# Side-chain swaps in a nanobody designed against a bacterial exonuclease

Target exonuclease: MKYCAYLDIETTGLSPFTGKLTVIGLYIEEGNDNGIMQLVGDEISSSKLIQMMKNITMLYTYNGARFDLPFIKAKLNVDLTQYCRHKDLMYACWQRNLYGGLKGVERQLGIERKLPDVDGRIAIELWHNYKRYGHRDSLARLLKYNEEDVLNLREIRERLNI

Starting nanobody: EVQLVESGGGVVQPGRSLRLSCAASGFTISSYAMHWVRQAPGKGLEWIGNIGKSGTTYYNPSLKSLVTISRDDSTNTLYLQMNSLRAEDTAIYYCARSPRSVYFVTYPDAYFDSWGKGTLVTVSS

Predicted starting complex, target first:
Amino acid sequence: MKYCAYLDIETTGLSPFTGKLTVIGLYIEEGNDNGIMQLVGDEISSSKLIQMMKNITMLYTYNGARFDLPFIKAKLNVDLTQYCRHKDLMYACWQRNLYGGLKGVERQLGIERKLPDVDGRIAIELWHNYKRYGHRDSLARLLKYNEEDVLNLREIRERLNI
Amino acid sequence: EVQLVESGGGVVQPGRSLRLSCAASGFTISSYAMHWVRQAPGKGLEWIGNIGKSGTTYYNPSLKSLVTISRDDSTNTLYLQMNSLRAEDTAIYYCARSPRSVYFVTYPDAYFDSWGKGTLVTVSS
């Protein structure tokens, strides 16, 4: 059975030298079947990520060629392009004059967010609140933010008709 | 009114098999992803697996060879078959639903919109 999937990561920073992976999220879709897979914190491992990639033949990201995939390779020594084909939707957006990052592109395409107040900086703060104080609500909100990012990649692909 | 009612729990000897049932009412189970989770005494929730709308199953890798999830759409019932039971399988077992499948997550309950009351399984050596 073959799936396409949409990937987004959360980190504590932009550099794999100083930052850590906090969430690896995938939205997986084939026909009417769909699902969310998430690896969080200490559950993130190369073996679990490779298992998640089972049956995925096409992987979509936004800016993942420059951020998500190199970050994963640096931290886990896993090259996701060895498991599936990859298409970075950021370049498809640029070819259609859609700029301004993921949120900017969403706005231009009429894609609304349920968590408009969460961004990358607040996502880092939510992770630290969970780690420091055990705030489960902070983790749940981070996971919903990550889920929204991967679902919106699917919406972007649909609006670009690719 | 959405309801999920687990049954089939009880005391069993190690090495035996047990099948749990989850009767659903107020919705059609094939329109949702359906899950089994468990909670051992003093432990957090452990996701066992799910069955998606099309009948595709996914399992916690640590339990994959020990459990089977199925559903009977004509009776609107979800099942969990457990084989070769061990003392560590002692837990309260819950069924739950979600609008889509959720895998490999720390807190799977964050995605459930309905829960059963649970059924206790005690594996006594």
């Amino acid at each position: 059975m073959k799936y396409c999937a949409y990937l987004d990561i959360e980190t504590t920073g932009l550099s794999p030298f100083t930052g850590k992976l906090t969430v690896i999220g995938l939205y997986i879709e084939e026909g009417n079947d769909n699902g969310i897979m998430q690896l969080v914190g200490d559950e993130i491992s190369s073996s679990k990520l490779i298992q998640m990639m089972k049956n995925i033949t096409m992987l979509y990201t936004y800016n993942g060629a420059r951020f998500d995939l190199p970050f994963i390779k640096a931290k886990l020594n896993v090259d996701l392009t060895q498991y599936c084909r990859h298409k970075d939707l950021m370049y498809a957006c640029w070819q259609r004059n859609l700029y301004g990052g993921l949120k900017g592109v969403e706005r231009q395409l009429g894609i609304e967010r349920k968590l408009p107040d969460v961004d990358g900086r607040i996502a880092i703060e939510l992770w630290h609140n969970y780690k420091r104080y055990g705030h489960r609500d902070s983790l749940a909100r981070l996971l919903k933010y990550n889920e929204e990012d991967v679902l919106n990649l699917r919406e972007i692909r649909e609006r670009l008709n690719i | 009114e959405v309801q999920l009612v687990e049954s089939g729990g009880g005391v069993v000897q190690p090495g035996r098999s047990l099948r749990l049932s989850c009767a659903a009412s107020g919705f059609t189970i094939s329109s949702y992803a359906m899950h089994w989770v468990r909670q051992a005494p003093g432990k957090g929730l452990e996701w066992i697996g799910n069955i998606g709308k099309s009948g595709t199953t996914y399992y916690n890798p640590s339990l994959k060879s020990l459990v089977t999830i199925s559903r009977d759409d004509s009776t609107n019932t979800l099942y969990l078959q457990m084989n070769s039971l061990r003392a560590e399988d002692t837990a309260i077992y819950y069924c739950a639903r979600s609008p889509r499948s959720v895998y490999f997550v720390t807190y799977p309950d964050a995605y459930f919109d309905s829960w059963g009351k649970g059924t206790l399984v005690t594996v006594s050596s």

The target site comprises a pair of strands running from Tyr27 to Val40, the turn between them around Asp33, and nearby helices bearing Arg136, Leu143 and Glu147. Numbering is sequential along each chain, not by an antibody scheme, and residues below are the nanobody's unless assigned to the target. All structures and binding effects are computed, and none has been measured.

## Ala110 to Leu

The first mutant replaces Ala110 in CDR3 with leucine. The starting design cannot be placed reliably on the target, so the alanine's contacts are unknown. Predicted binding is improved, and the mutant becomes the current lead. Leu110 rests against target Ala140, suggesting that the longer nonpolar side chain reaches a helical surface that alanine covers poorly.

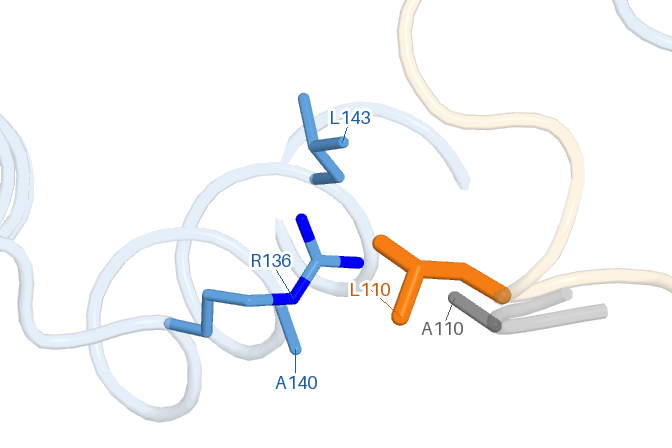
Ala110 to Leu near target Arg136, Ala140 and Leu143, with the old side chain gray, the new one orange and target residues blue. The close-ups each come from a single predicted structure, whose polar contacts are dashed; the discussion ignores those that don't recur across predictions.

## Gly52 to Tyr and Asp109 to Ala

Gly52 in CDR2 grazes target Asp33, while Asp109 in CDR3 forms a salt bridge with target Arg136. With tyrosine and alanine in their places, the mutant ranks far worse and is dropped. No reliable pose remains. Crowding by the tyrosine or loss of the charge pair could be responsible.

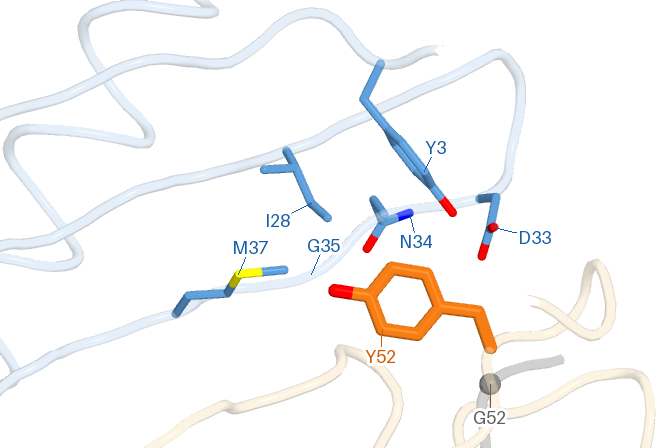
Gly52 to Tyr near target Asp33, Asn34 and Gly35.

## Tyr103 to Arg and Thr106 to Pro

Both swaps lie in CDR3. Tyr103 contacts target Ile28 and Met37 and shares a backbone hydrogen bond with target Ile36. Thr106 touches target Val40 and Glu43, hydrogen-bonding to the valine's backbone. The predicted effect is strongly positive, and both swaps are carried forward.

Arg103 keeps the contacts with target Ile36 and Met37, and Pro106 sits against target Val40 and Leu143. Elsewhere, Arg100 gains packing against target Tyr27, Asn34 and Gly35, although Tyr107 loses a hydrogen bond to target Tyr130. Proline may stiffen the loop while covering a nonpolar patch, but neither swap can be credited alone.

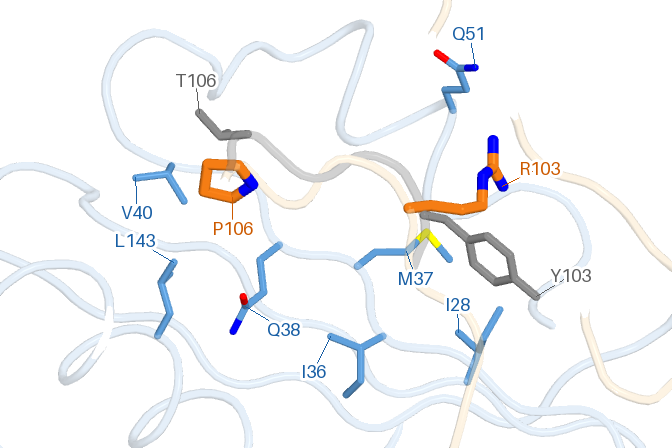
Tyr103 to Arg and Thr106 to Pro near target Ile36, Met37, Val40 and Leu143.

## Arg103 to Ile

Isoleucine replaces Arg103, which bonds to the backbone of target Ile36 and leans on target Met37. The mutant underperforms in silico, so arginine stays. Ile103 makes the same contacts, which leaves the difference unexplained.

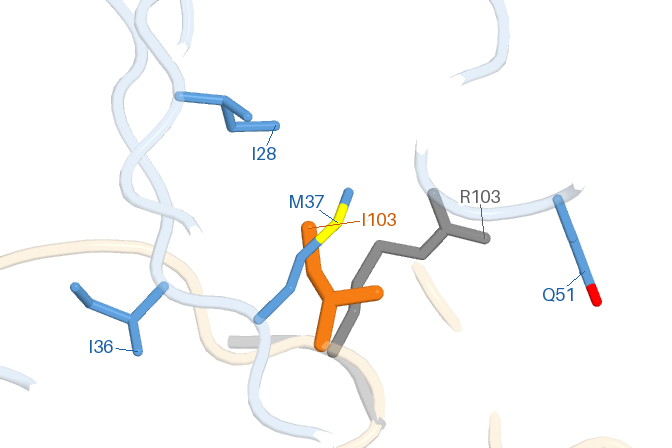
Arg103 to Ile near target Ile28, Ile36, Met37 and Gln51.

## Asp109 to Gly and Tyr111 to Phe

In CDR3, Asp109 pairs with target Arg136, and Tyr111 hydrogen-bonds to target Gln38 while lying against target Glu147. Swapping them for glycine and phenylalanine is predicted to weaken binding greatly, and the current lead stands. The mutant has no dependable pose. It lacks both the carboxylate and the hydroxyl behind those polar contacts, and glycine may also loosen the loop.

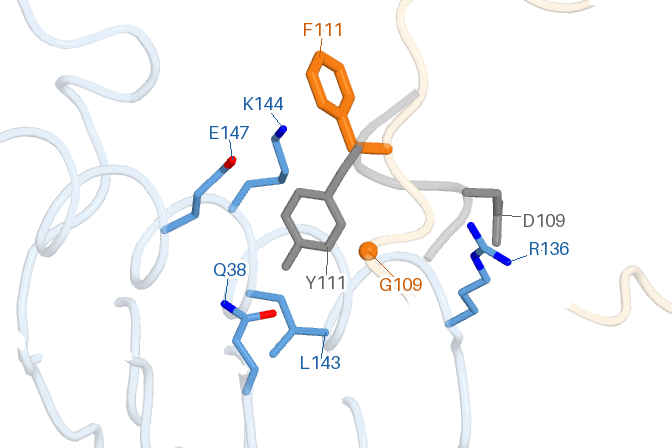
Asp109 to Gly and Tyr111 to Phe, laid onto the earlier design's pose, near target Gln38, Arg136 and Glu147.

## Tyr107 to Asp

Tyr107 in CDR3, here changed to aspartate, lies against target Arg136 and Leu139. Predicted binding is sharply reduced, and tyrosine is retained. The complex can no longer be modelled with confidence. Although an acid might seem suited to a neighboring arginine, this surface probably favors the broad contact of a ring.

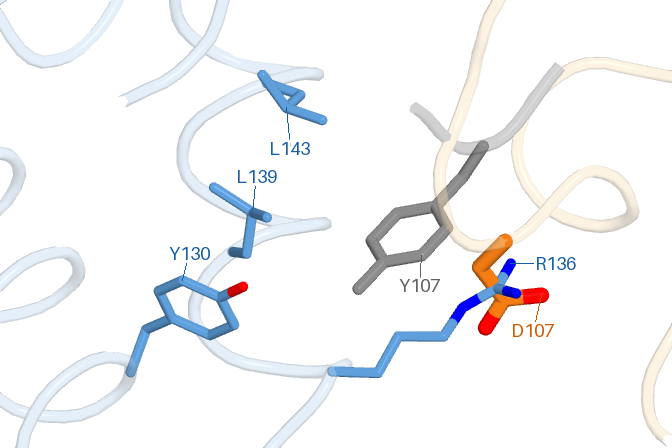
Tyr107 to Asp, laid onto the earlier design's pose, near target Tyr130, Arg136 and Leu139.

## Ser101 to Trp

Ser101 in CDR3 hydrogen-bonds to the target backbone at Asn34 and Ile36. The tryptophan mutant outperforms the current lead in silico and takes its place. Trp101 preserves those bonds and spreads across target Ile28, Glu30, Asn34, Gly35 and Met37, while the Ser54 backbone gains a hydrogen bond to target Asp33. Because target Gly35 has no side chain, it probably leaves room for the large, flat indole on the face of the strands.

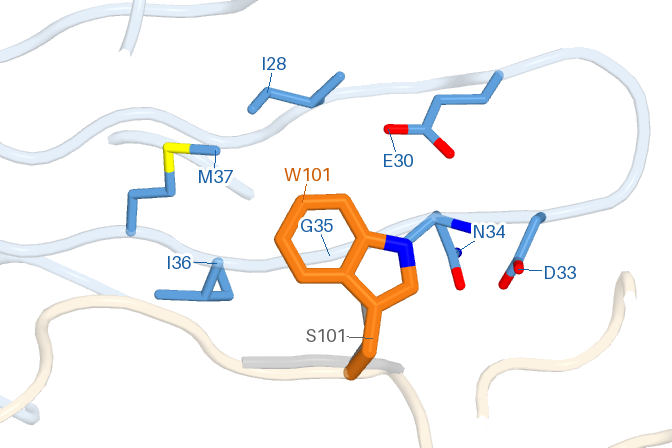
Ser101 to Trp near target Ile28, Glu30, Gly35 and Met37.

## Trp101 to Phe and Val105 to His

This mutant alters Trp101, which covers the target strands, and Val105 in CDR3, which touches target Gln38. It ranks far worse, and neither swap is kept. His105 adds a hydrogen bond to target Gln38, but Phe101 retains only backbone bonding to target Ile36, and Lys53 loses contacts at the target's turn. Lost indole packing is a plausible cause, though the histidine may contribute.

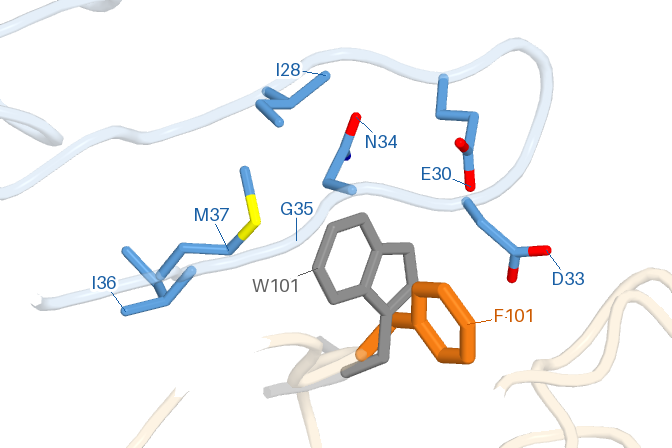
Trp101 to Phe near target Ile28, Gly35, Ile36 and Met37.

## Trp101 to Leu and Pro106 to Ile

Leucine replaces Trp101 on the target strands, and isoleucine replaces Pro106 against target Val40 and Leu143. The predicted effect is strongly negative, leaving the current lead in place. Leu101 keeps only backbone bonding to target Ile36, and Ile106 touches target Glu43 in place of the nonpolar patch. New polar contacts from Tyr58 and Arg103 to target Glu30 apparently cannot offset the packing lost at the two positions.

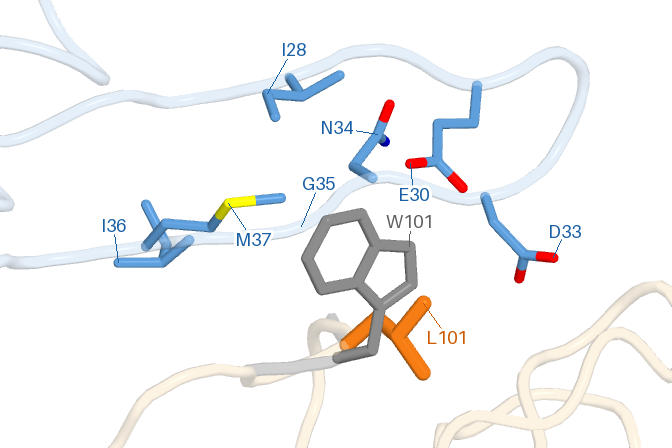
Trp101 to Leu near target Ile28, Glu30, Ile36 and Met37.

## Lys53 to Asn and Pro106 to Phe

Lys53 in CDR2 touches target Asp33, bonds to it through its own backbone and hydrogen-bonds to target Asn34. Pro106 covers target Val40 and Leu143. With asparagine and phenylalanine at these positions, the mutant underperforms by a wide margin in silico and is set aside.

The pose shifts. Asn53 still holds target Asp33 but trades target Asn34 for the backbone of target Asn32, and Phe106 meets target Leu39, Glu43 and Lys48. Arg100 loses its packing against target Tyr27, Asn34 and Gly35. The bulky ring may not fit where proline did, but either swap could drive the movement.

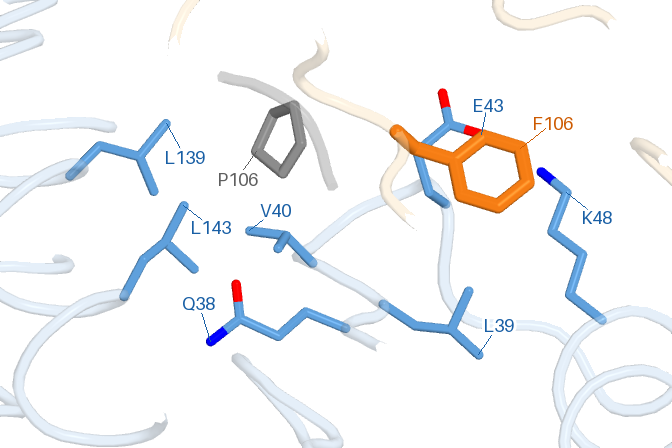
Pro106 to Phe near target Leu39, Val40, Glu43, Lys48 and Leu143.

## Arg100 to Glu

Arg100 in CDR3 runs along target Tyr27, Asn34, Gly35, Ile36 and Leu151 and forms a salt bridge with target Glu147. Glutamate here is predicted to weaken binding severely and is not adopted. Glu100 contacts only target Tyr27, through packing and a hydrogen bond. The shorter side chain covers less surface, and its charge probably repels target Glu147.

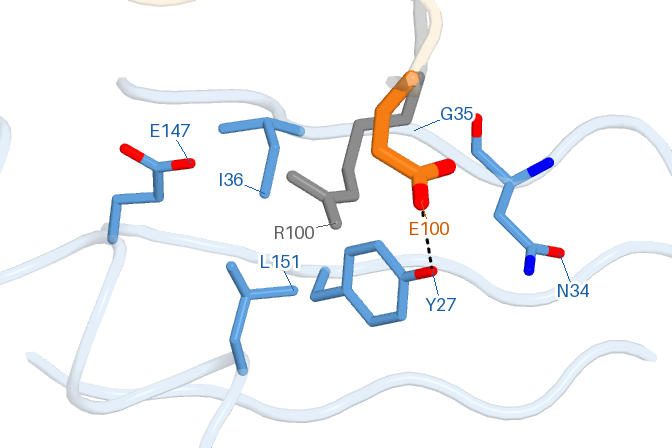
Arg100 to Glu near target Tyr27, Glu147 and Leu151.

## Trp101 to Asn

Asparagine replaces Trp101, whose ring spans target Ile28, Gly35 and Met37. Predicted binding is greatly reduced, so tryptophan stays. Asn101 maintains the bonds to the target backbone and adds a hydrogen bond to target Asp33, yet the ring's packing disappears and Lys53 and Ser54 lose contacts. Hydrogen bonding appears to be a poor substitute for surface coverage here.

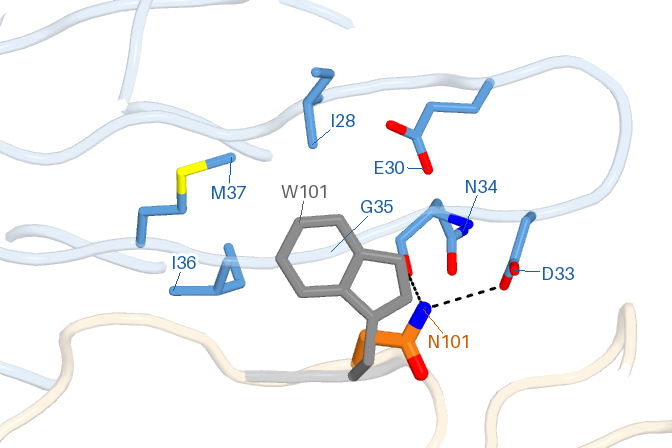
Trp101 to Asn near target Asp33, Asn34 and Ile36.

## Ser54 to Glu

Ser54 in CDR2 sits against target Asp33 and hydrogen-bonds to it through both backbone and side chain. The glutamate mutant ranks far worse and is discarded. It yields no trustworthy pose, probably because a small hydrogen-bond donor has become a longer acid facing another acid.

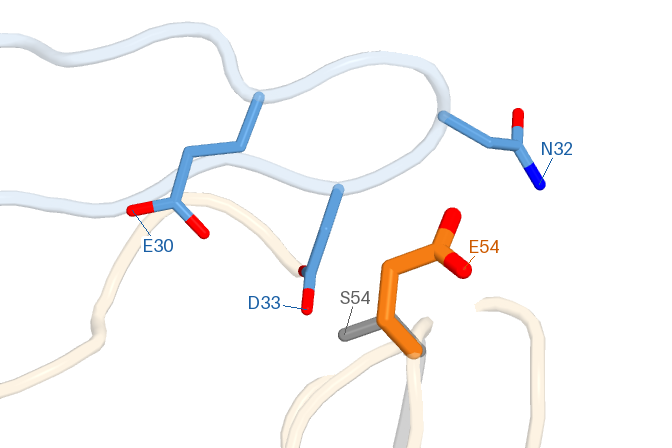
Ser54 to Glu, laid onto the earlier design's pose, near target Glu30, Asn32 and Asp33.

## Trp101 to Val

Valine takes the place of Trp101, which both covers the target strands and bonds to their backbone. The predicted effect is large and negative, and the current lead is kept. Val101 still pairs with the backbone of target Asn34 and Ile36 but supplies no packing, and Lys53 and Ser54 lose contacts at the target's turn. Nonpolar character seems insufficient without the indole's reach.

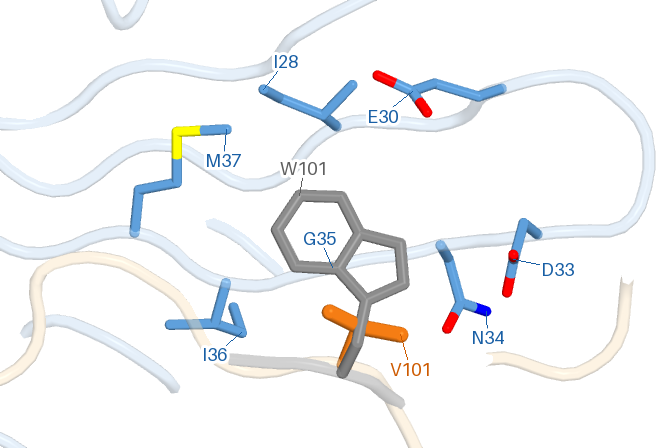
Trp101 to Val near target Ile28, Asn34, Ile36 and Met37.

## Val102 to Leu

Val102 in CDR3 makes only glancing contact with target Ile36. Lengthening it to leucine gives a mutant that underperforms heavily in silico, so valine remains. Leu102 is just as marginal at the interface, and its own contacts do not explain the result. Lys53 loses its bond to target Asn34 and Arg100 loses packing against target Tyr27 and Asn34, which suggests an indirect effect on loop shape.

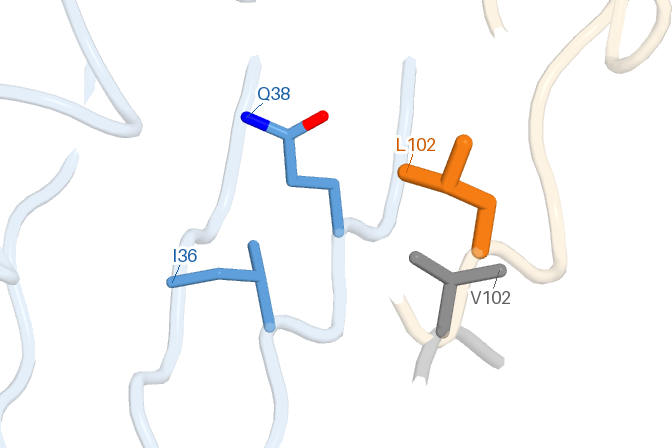
Val102 to Leu near target Ile36 and Gln38.

## Arg100 to Trp

Tryptophan replaces Arg100, which lies along the target strands and pairs with target Glu147. Predicted binding is much reduced, and the swap is not kept. Trp100 contacts target Tyr27, Asn34, Ile36 and Leu151, but a hydrogen bond replaces the salt bridge. Neighboring CDR3 residues gain contacts while Lys53 and Ser54 lose some. Taken with the glutamate mutant, this suggests that the position needs arginine's positive charge and flexible length.

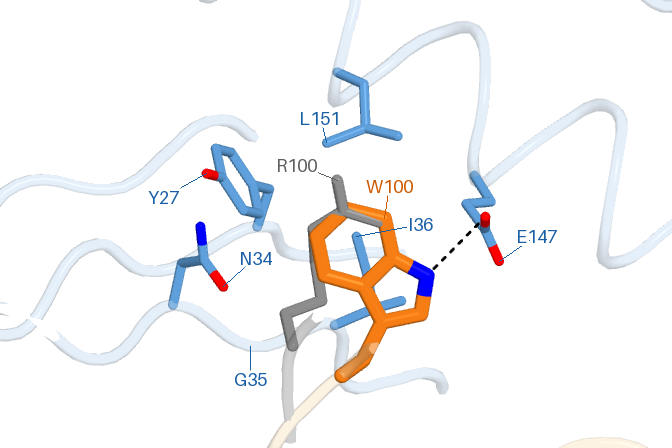
Arg100 to Trp near target Tyr27, Ile36, Glu147 and Leu151.

## The best design and what the target favors

The best design combines Ser101 to Trp, Tyr103 to Arg, Thr106 to Pro and Ala110 to Leu. It ranks far better than the start, and its interface is predicted with confidence.

Final nanobody: EVQLVESGGGVVQPGRSLRLSCAASGFTISSYAMHWVRQAPGKGLEWIGNIGKSGTTYYNPSLKSLVTISRDDSTNTLYLQMNSLRAEDTAIYYCARSPRWVRFVPYPDLYFDSWGKGTLVTVSS

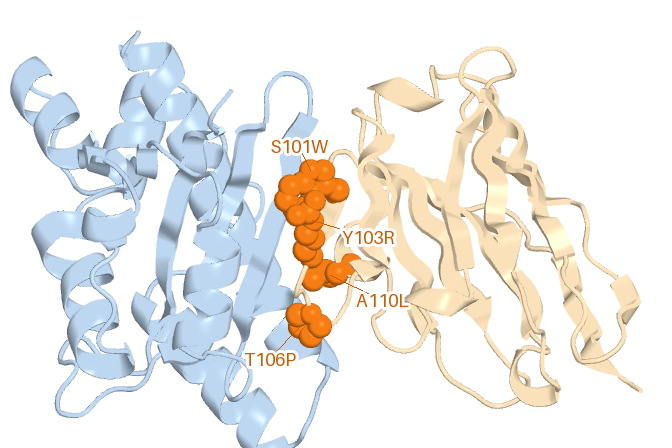
The whole final complex, with the target pale blue, the nanobody pale orange and side chains that differ from the start as orange spheres.

The predictions favor a CDR3 that pairs its backbone with target Asn34 and Ile36 and covers the adjoining surface. Along the strands, they prefer a long cation at position 100 facing target Glu147, tryptophan at 101, and arginine over isoleucine at 103. Phe104, never varied, contacts target Met37, Leu39, Gln51 and Met52.

Toward the helices, the favored design has compact Pro106, aromatic Tyr107 and nonpolar Leu110, which finally touches target Ala140, Leu143 and Lys144. Asp109 and Tyr111 supply polar partners for target Arg136 and Gln38, while Lys53 and Ser54 in CDR2 offer hydrogen bonds to the target's turn. The evidence for positions 53, 106, 109 and 111 is less direct, because each changes only alongside another swap.

The predictions argue against acids at 54, 100 or 107, smaller side chains at 101, and tryptophan at 100. They also disfavor leucine at 102, even though that position hardly meets the target.